Mutating a nanobody against a YlxR domain-containing protein

The target is a YlxR domain-containing protein from Chloroflexota, possibly just one domain of it: MVKTASKQTKRPKHVPLRTCISCRETKSKRELLRVVRTPDGHVLIDDTGKKSGRGAYLCARLTCWKNALKSKRLEHEFEIAISDEDRANLEAYVATLPTD

The starting nanobody, numbered sequentially rather than by an antibody scheme: QVQLVESGGGSVQAGGSLRLSCAASGKTSSIQKFGWFRQAPGKEREGVAALSVLFDSAYYADSVKGRFTVSLDNAKNTVYLQMNSLKPEDTALYYCAAEVRLSVGVLNPDVYDYWGQGTQVTVSA

Predicted starting complex, target first:
């Protein structure tokens, strides 16, 4: 039996898990959207995972986003008021997400 | 196909209040955003307030924040604009508008798909 070198194994890859700040469920990162507060104070979706700033995760489901946006959860999490422009951008993006 | 009918306009002294109504009919389940706009003579139509139906989020022009409130009665498919502390500069023809998409241009008239005929608001000094 041939084992792969230390940089790769035949075992299943560990899937990163994150917790949705709205429903508090822990899921694979692939099931979640990352939202960031950028250093200049904007709040936006980070669909590449590469944007600089404080990040939080929410399910890619409309109900989690609806609750977070109505309850000021994101503003609490990021310690910033979300501008009308950023809120409208977030709402337009998440309006197409599936419901539960 | 959506139809919008405004009502509740009229004349009032400065400092007074009015409530505008906009009754929506037709394919009202397709509406994702309502907007209130106004146009004074010789001026361009400007956004006053908007309401995202899905998120129940209200947006206001700076000139009306704290004085105007937009709300929706889903059971009646009717959106309201409560206008308090009215000023002569609020005098205009007020329009209701509806968008079947949720675009980012909440106070931009160009994104709205359907329009009412307008209701006049006149505020005397």
């Amino acid at each position: 039996m041939v084992k792969t070198a230390s940089k790769q194994t035949k075992r299943p890859k560990h899937v990163p898990l994150r917790t949705c700040i709205s429903c508090r469920e822990t899921k694979s990162k692939r099931e979640l959207l990352r939202v960031v507060r950028t250093p200049d104070g904007h709040v936006l979706i980070d669909d590449t995972g590469k944007k600089s700033g404080r990040g939080a995760y929410l399910c890619a489901r409309l109900t989690c986003w609806k609750n977070a946006l109505k309850s000021k959860r994101l503003e609490h999490e990021f310690e910033i008021a979300i501008s009308d422009e950023d809120r409208a951008n977030l709402e337009a993006y998440v309006a197409t997400l599936p419901t539960d | 196909q959506v139809q919008l009918v405004e009502s509740g306009g009229g004349s009032v002294q400065a400092g007074g209040s009015l409530r505008l109504s906009c009754a929506a009919s037709g394919k009202t389940s397709s509406i994702q955003k309502f907007g209130w706009f106004r146009q004074a003579p010789g001026k361009e139509r400007e956004g006053v307030a908007a309401l995202s139906v899905l998120f129940d989020s209200a947006y206001y022009a700076d000139s009306v924040k704290g004085r105007f409130t937009v709300s929706l009665d889903n059971a009646k498919n009717t959106v309201y604009l409560q206008m308090n502390s009215l000023k002569p500069e609020d005098t205009a023809l007020y329009y209701c508008a509806a968008e079947v998409r949720l675009s980012v241009g909440v106070l931009n008239p160009d994104v709205y798909d359907y329009w009412g005929q307008g209701t006049q608001v006149t505020v005397s000094a």

Every structure and effect on binding here is a computer prediction, not a measurement.

Round 1. The binder mutation S57K seems to hurt predicted binding badly. S57, in CDR2, hydrogen-bonds to target E91, and with lysine there the binder can no longer be placed reliably. A positive charge might look ideal beside a glutamate, but lysine is probably too long for this spot.

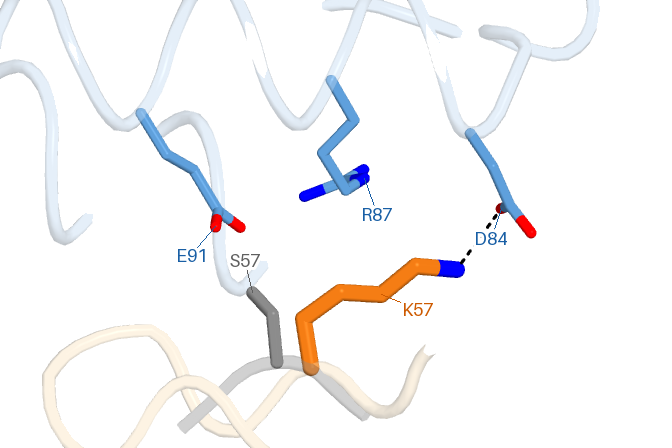
S57K beside target D84, R87 and E91, with the old side chain gray, the new one orange and target residues blue. In every panel, a dashed line is a polar contact in that particular model; a bond that most other predictions lack is treated as absent in the text.

Round 2. If L54V and L102F are applied to the starting binder, predicted binding stays about flat. In CDR2, position 54 trades contact with target L62 and A95 for K66. In CDR3, the larger F102 keeps target E91 and A95 and adds A92. The mutations may be individually neutral or may cancel out, and neither is kept.

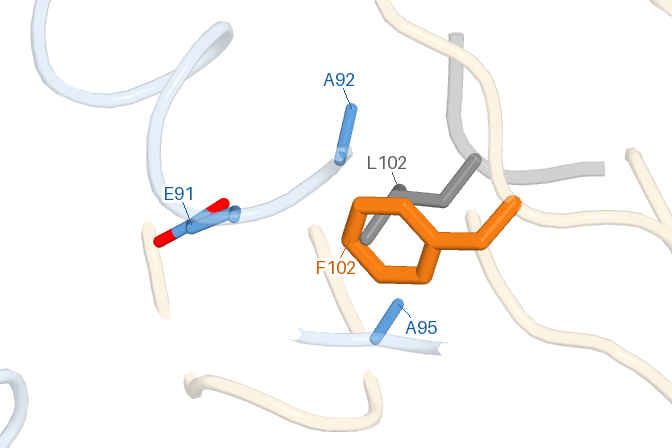
L102F with target E91, A92 and A95.

Round 3. As a result of S52T, predicted affinity increases. In CDR2, S52 only grazes target E91, whereas threonine hydrogen-bonds to it, perhaps because the added methyl group helps orient the hydroxyl. Although binder F55 loses its contact with target A95, this becomes the best design so far.

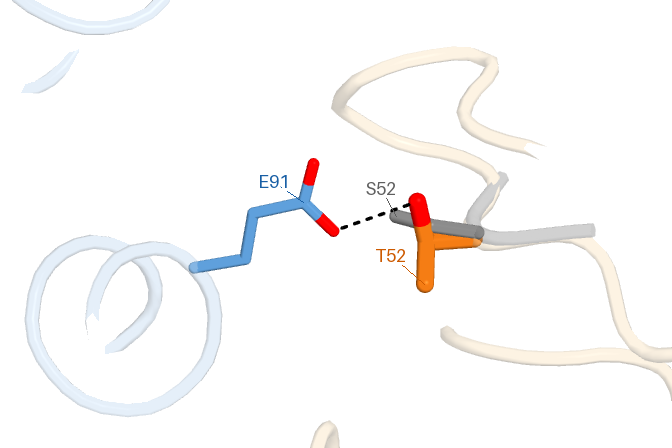
S52T next to target E91.

Round 4. The next mutation is S57A, and the computed outcome is a decline from the best design so far. Alanine lacks the hydroxyl that bonds to target E91 and only brushes that residue and R87. Together with round 1, this suggests that position 57 needs both small size and a hydrogen-bond donor, so serine stays.

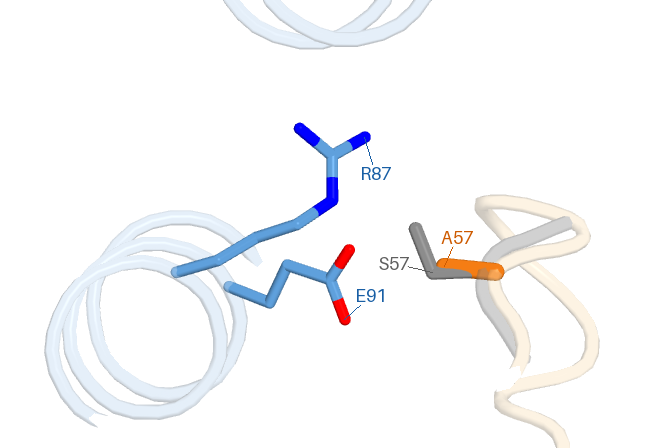
S57A with target R87 and E91.

Round 5. The Y59H mutation appears to weaken modelled binding sharply. Y59, in CDR2, lies against target D84, R87 and A88 and hydrogen-bonds to E91. With histidine, no dependable binding arrangement emerges. Its shorter side chain probably cannot cover that helical surface and still reach the glutamate, and tyrosine is retained.

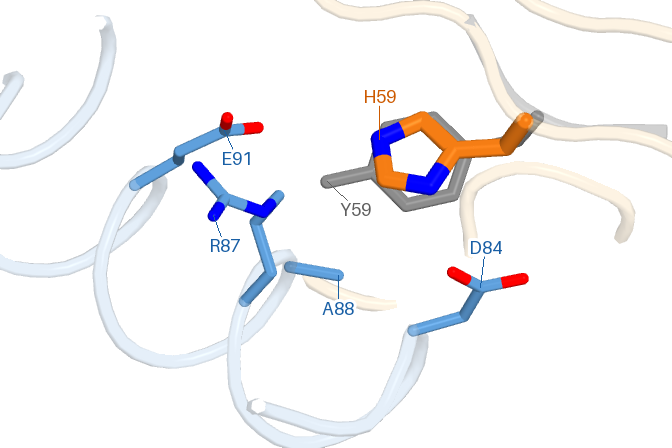
Y59H with target D84, R87, A88 and E91.

Round 6. If F55L is introduced, binding is predicted to fall steeply. F55, in CDR2, nestles among target L62, K66, L69, E91 and V94, where nonpolar residues and the carbon stems of charged ones can cradle a ring. The leucine variant has no convincing placement and is dropped, which suggests that hydrophobicity alone is not enough.

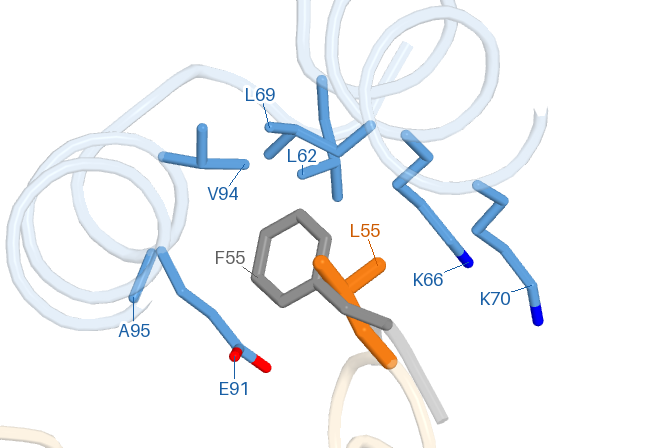
F55L among target L62, K66, L69, K70, E91, V94 and A95.

Round 7. With L102F and P109E together, expected affinity decreases. F102 again adds target A92 to leucine's contacts with E91 and A95, while CDR3 position 109 makes no lasting contact before or after. The contacts do not explain the decline. Losing proline might loosen the loop, but neither mutation is tested alone, and both are discarded.

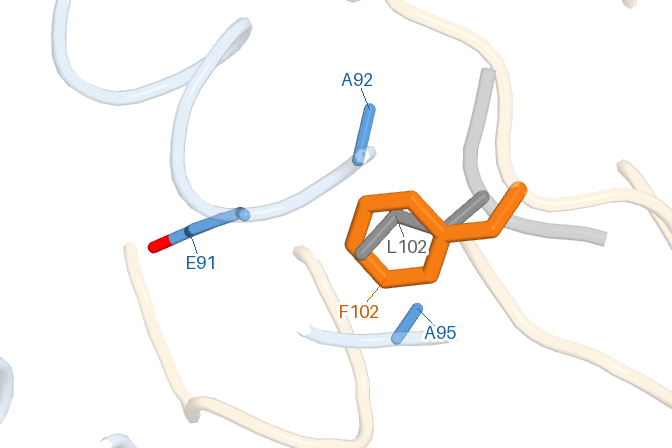
L102F beside target E91, A92 and A95.

Round 8. The binder receives Y59R, and the predicted result is a large decline. Tyrosine's contacts with target D84, R87, A88 and E91 give way to an uncertain complex. Arginine could in principle pair with either acidic residue, but it is flexible, lacks the ring and may be repelled by target R87. Y59 stays.

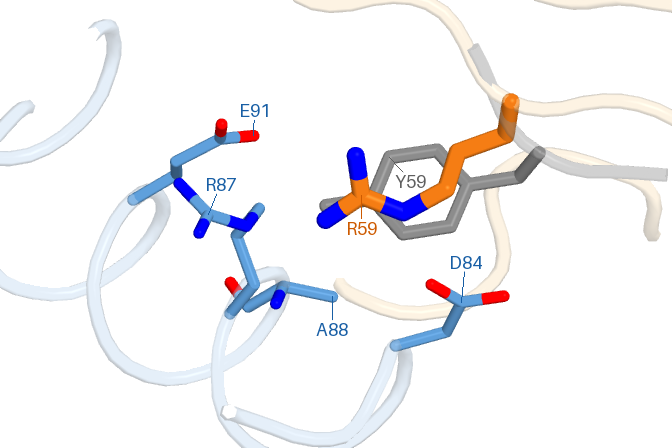
Y59R with target D84, R87, A88 and E91.

Round 9. The F55T mutation looks very harmful to predicted binding. The binder's position on the target becomes unclear, and the mutation is rejected. Threonine, small and partly polar, probably cannot fill the space the ring occupies beside target L62, L69 and V94.

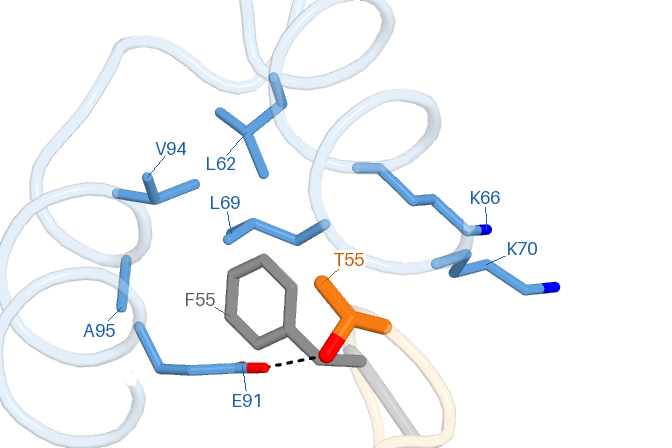
F55T among target L62, K66, L69, K70, E91, V94 and A95.

Round 10. If F55Y is applied, computed binding drops a long way. Tyrosine retains the ring that meets target L62, L69 and V94, yet no trustworthy complex results. The only addition is a hydroxyl, which may crowd the site or be costly to bury. Phenylalanine remains.

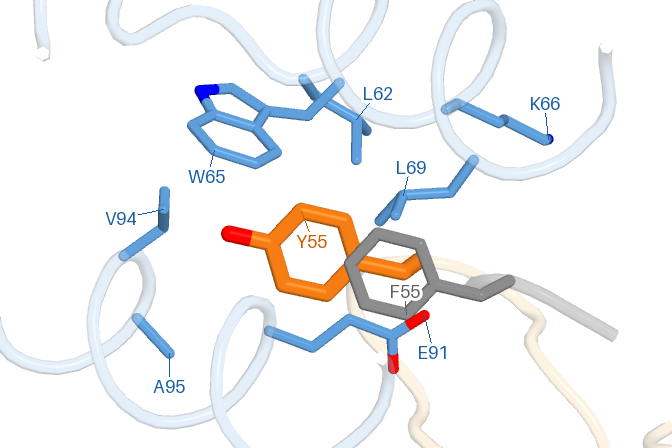
F55Y among target L62, W65, K66, L69, E91, V94 and A95.

Round 11. As a result of F55D, predicted affinity decreases greatly. The binder again cannot be positioned with confidence, and the mutation is dropped. Aspartate would put a negative charge against nonpolar residues and near target E91. All four replacements point to a site that favors phenylalanine's particular shape and nonpolar character.

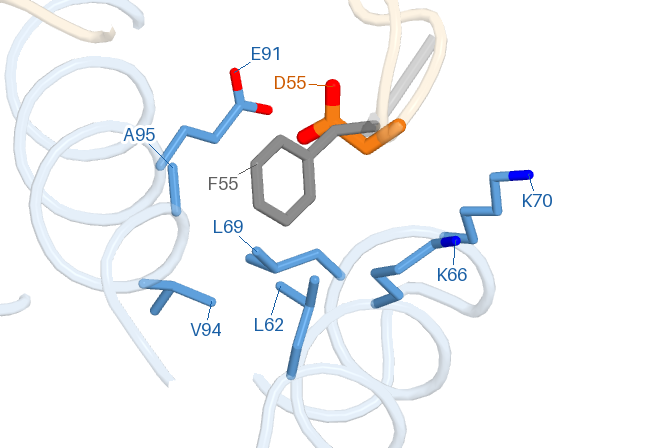
F55D, laid onto the earlier design's pose, with target L62, K66, L69, K70, E91, V94 and A95.

Round 12. The mutation D56T is made in CDR2, and modelled binding declines. Both side chains only skim target K70, so the contacts offer little explanation. Aspartate may supply a longer-range attraction to the lysine that neutral threonine cannot, and D56 is retained.

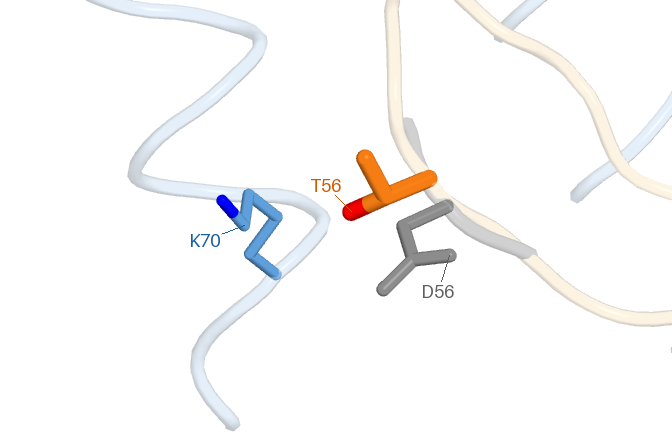
D56T next to target K70.

Round 13. The V104P mutation seems to help predicted binding. In CDR3, valine rests against target N89, while proline touches both N89 and A92. The broader contact may account for the gain, and proline's ring may also steady the loop. V104P joins S52T in the best design so far.

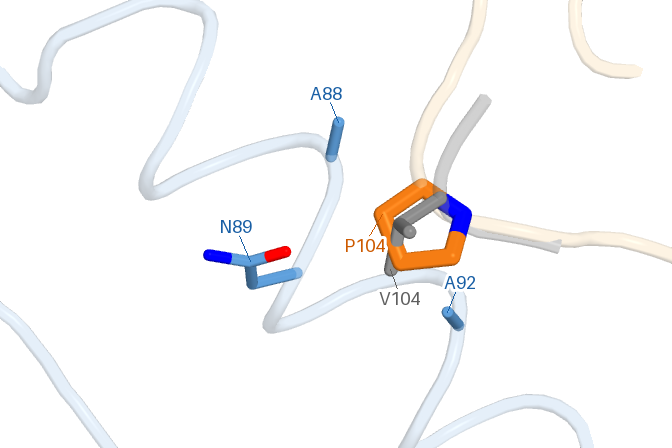
V104P with target A88, N89 and A92.

Round 14. If V106G is added to that design, binding is expected to go down. V106, in CDR3, lightly touches target A88, and glycine makes no persistent contact. Since little contact is lost, extra loop flexibility may contribute too. Valine stays.

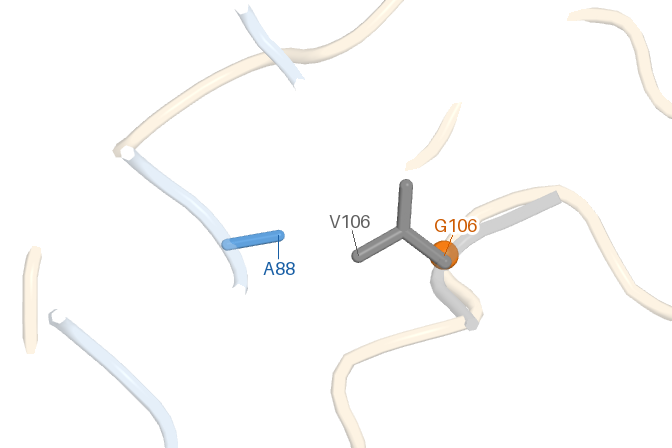
V106G next to target A88.

Round 15. With Y59W, predicted affinity roughly holds. Tyrosine's hydrogen bonds to target E91 and, in this design, the A88 backbone disappear. Tryptophan instead bonds to the target's D84 backbone and lies against D84, R87, A88 and E91, while the backbone of binder A58 gains a hydrogen bond to target R87. The gains apparently offset the losses, and with no clear advantage, Y59 stays.

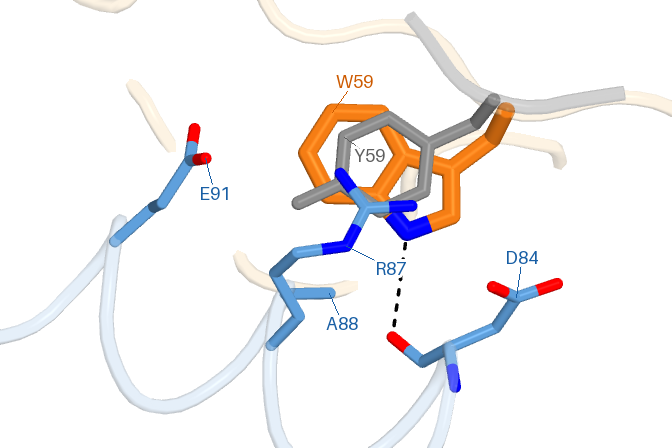
Y59W with target D84, R87, A88 and E91.

Round 16. Two mutations are made, T52L and L54P, and the computed outcome is a steep decline. L52 touches target E91 but lacks threonine's hydrogen bond. P54 exchanges leucine's packing against target L62, K66 and A95 for a backbone hydrogen bond to K66. Binder L102 also loses target E91, and binder P104 loses target N89, suggesting a disturbance that spreads to CDR3. Either mutation could be responsible, and neither is kept.

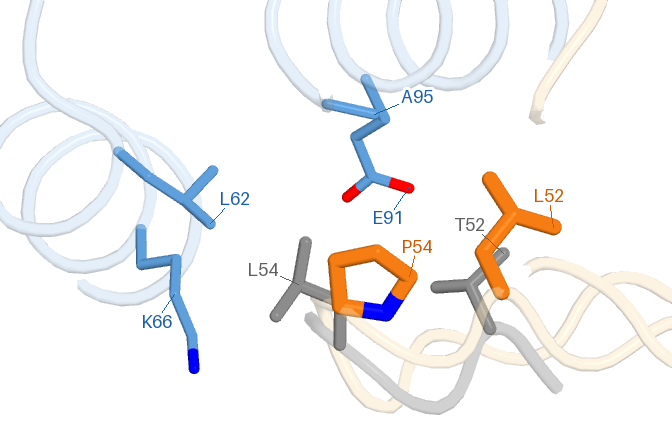
T52L and L54P with target L62, K66, E91 and A95.

Round 17. The K33R and V53P mutations together seem to improve predicted binding. In CDR1, K33 has no stable target contact, whereas arginine forms a salt bridge with target E91. Position 53 has no consistent contact either way, though proline may shape CDR2. Binder D56 now settles against target K70, while binder T52 loses its hydrogen bond to target E91. The salt bridge is a plausible contributor, but the two mutations' effects cannot be separated. Both are carried forward.

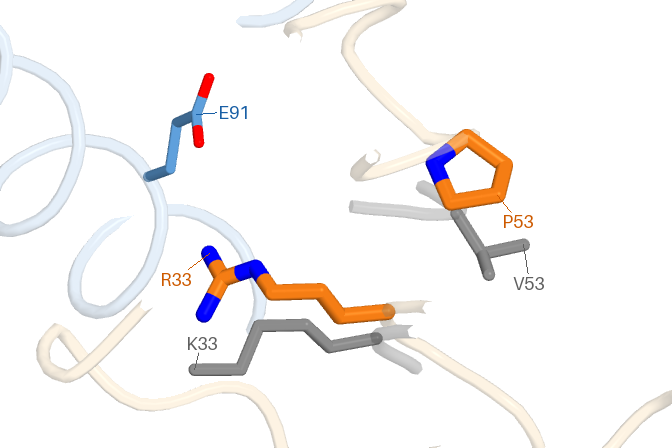
K33R and V53P with target E91.

The best design overall carries K33R, S52T, V53P and V104P, has a confidently modelled interface, and is predicted to bind far better than the starting nanobody: QVQLVESGGGSVQAGGSLRLSCAASGKTSSIQRFGWFRQAPGKEREGVAALTPLFDSAYYADSVKGRFTVSLDNAKNTVYLQMNSLKPEDTALYYCAAEVRLSPGVLNPDVYDYWGQGTQVTVSA

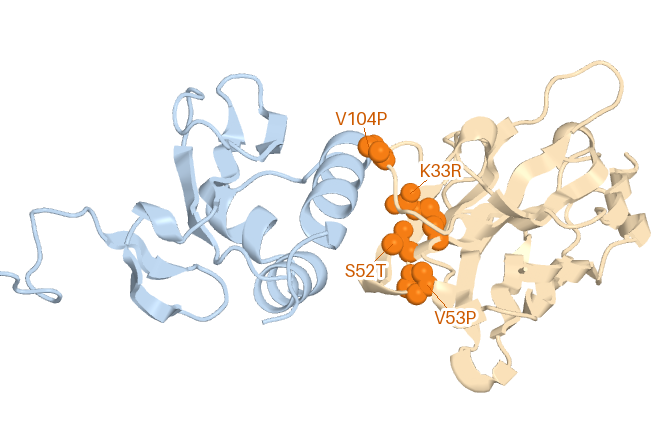
The final complex, with the target pale blue, the binder pale orange and side chains that differ from the start as orange spheres.

Against this target, the predictions favor a binder anchored by two aromatic residues in CDR2. Position 55 calls for phenylalanine against the patch around target L62, L69 and V94. Position 59 calls for a large aromatic side chain that can hydrogen-bond, either tyrosine or tryptophan, along target D84, R87 and A88.

They also favor well-placed polar partners for target E91, which in the final design hydrogen-bonds to binder S57 and Y59 and pairs with R33. Threonine is preferred over serine at binder position 52 when introduced, although its hydrogen bond does not persist. Around this core, binder L54 and L102 provide nonpolar packing, and P104 covers target N89 and A92. Charges are complementary as well, with binder D56 against target K70 and the binder's framework K65 paired with target D84.

The predictions argue against smaller or more polar residues at binder position 55, histidine or arginine at 59, and lysine or alanine at 57. They also disfavor T52L combined with L54P, and L102F combined with P109E. Even light contacts deserve care, as D56T and V106G suggest, and a positive charge near target E91 seems useful only where the side chain also fits.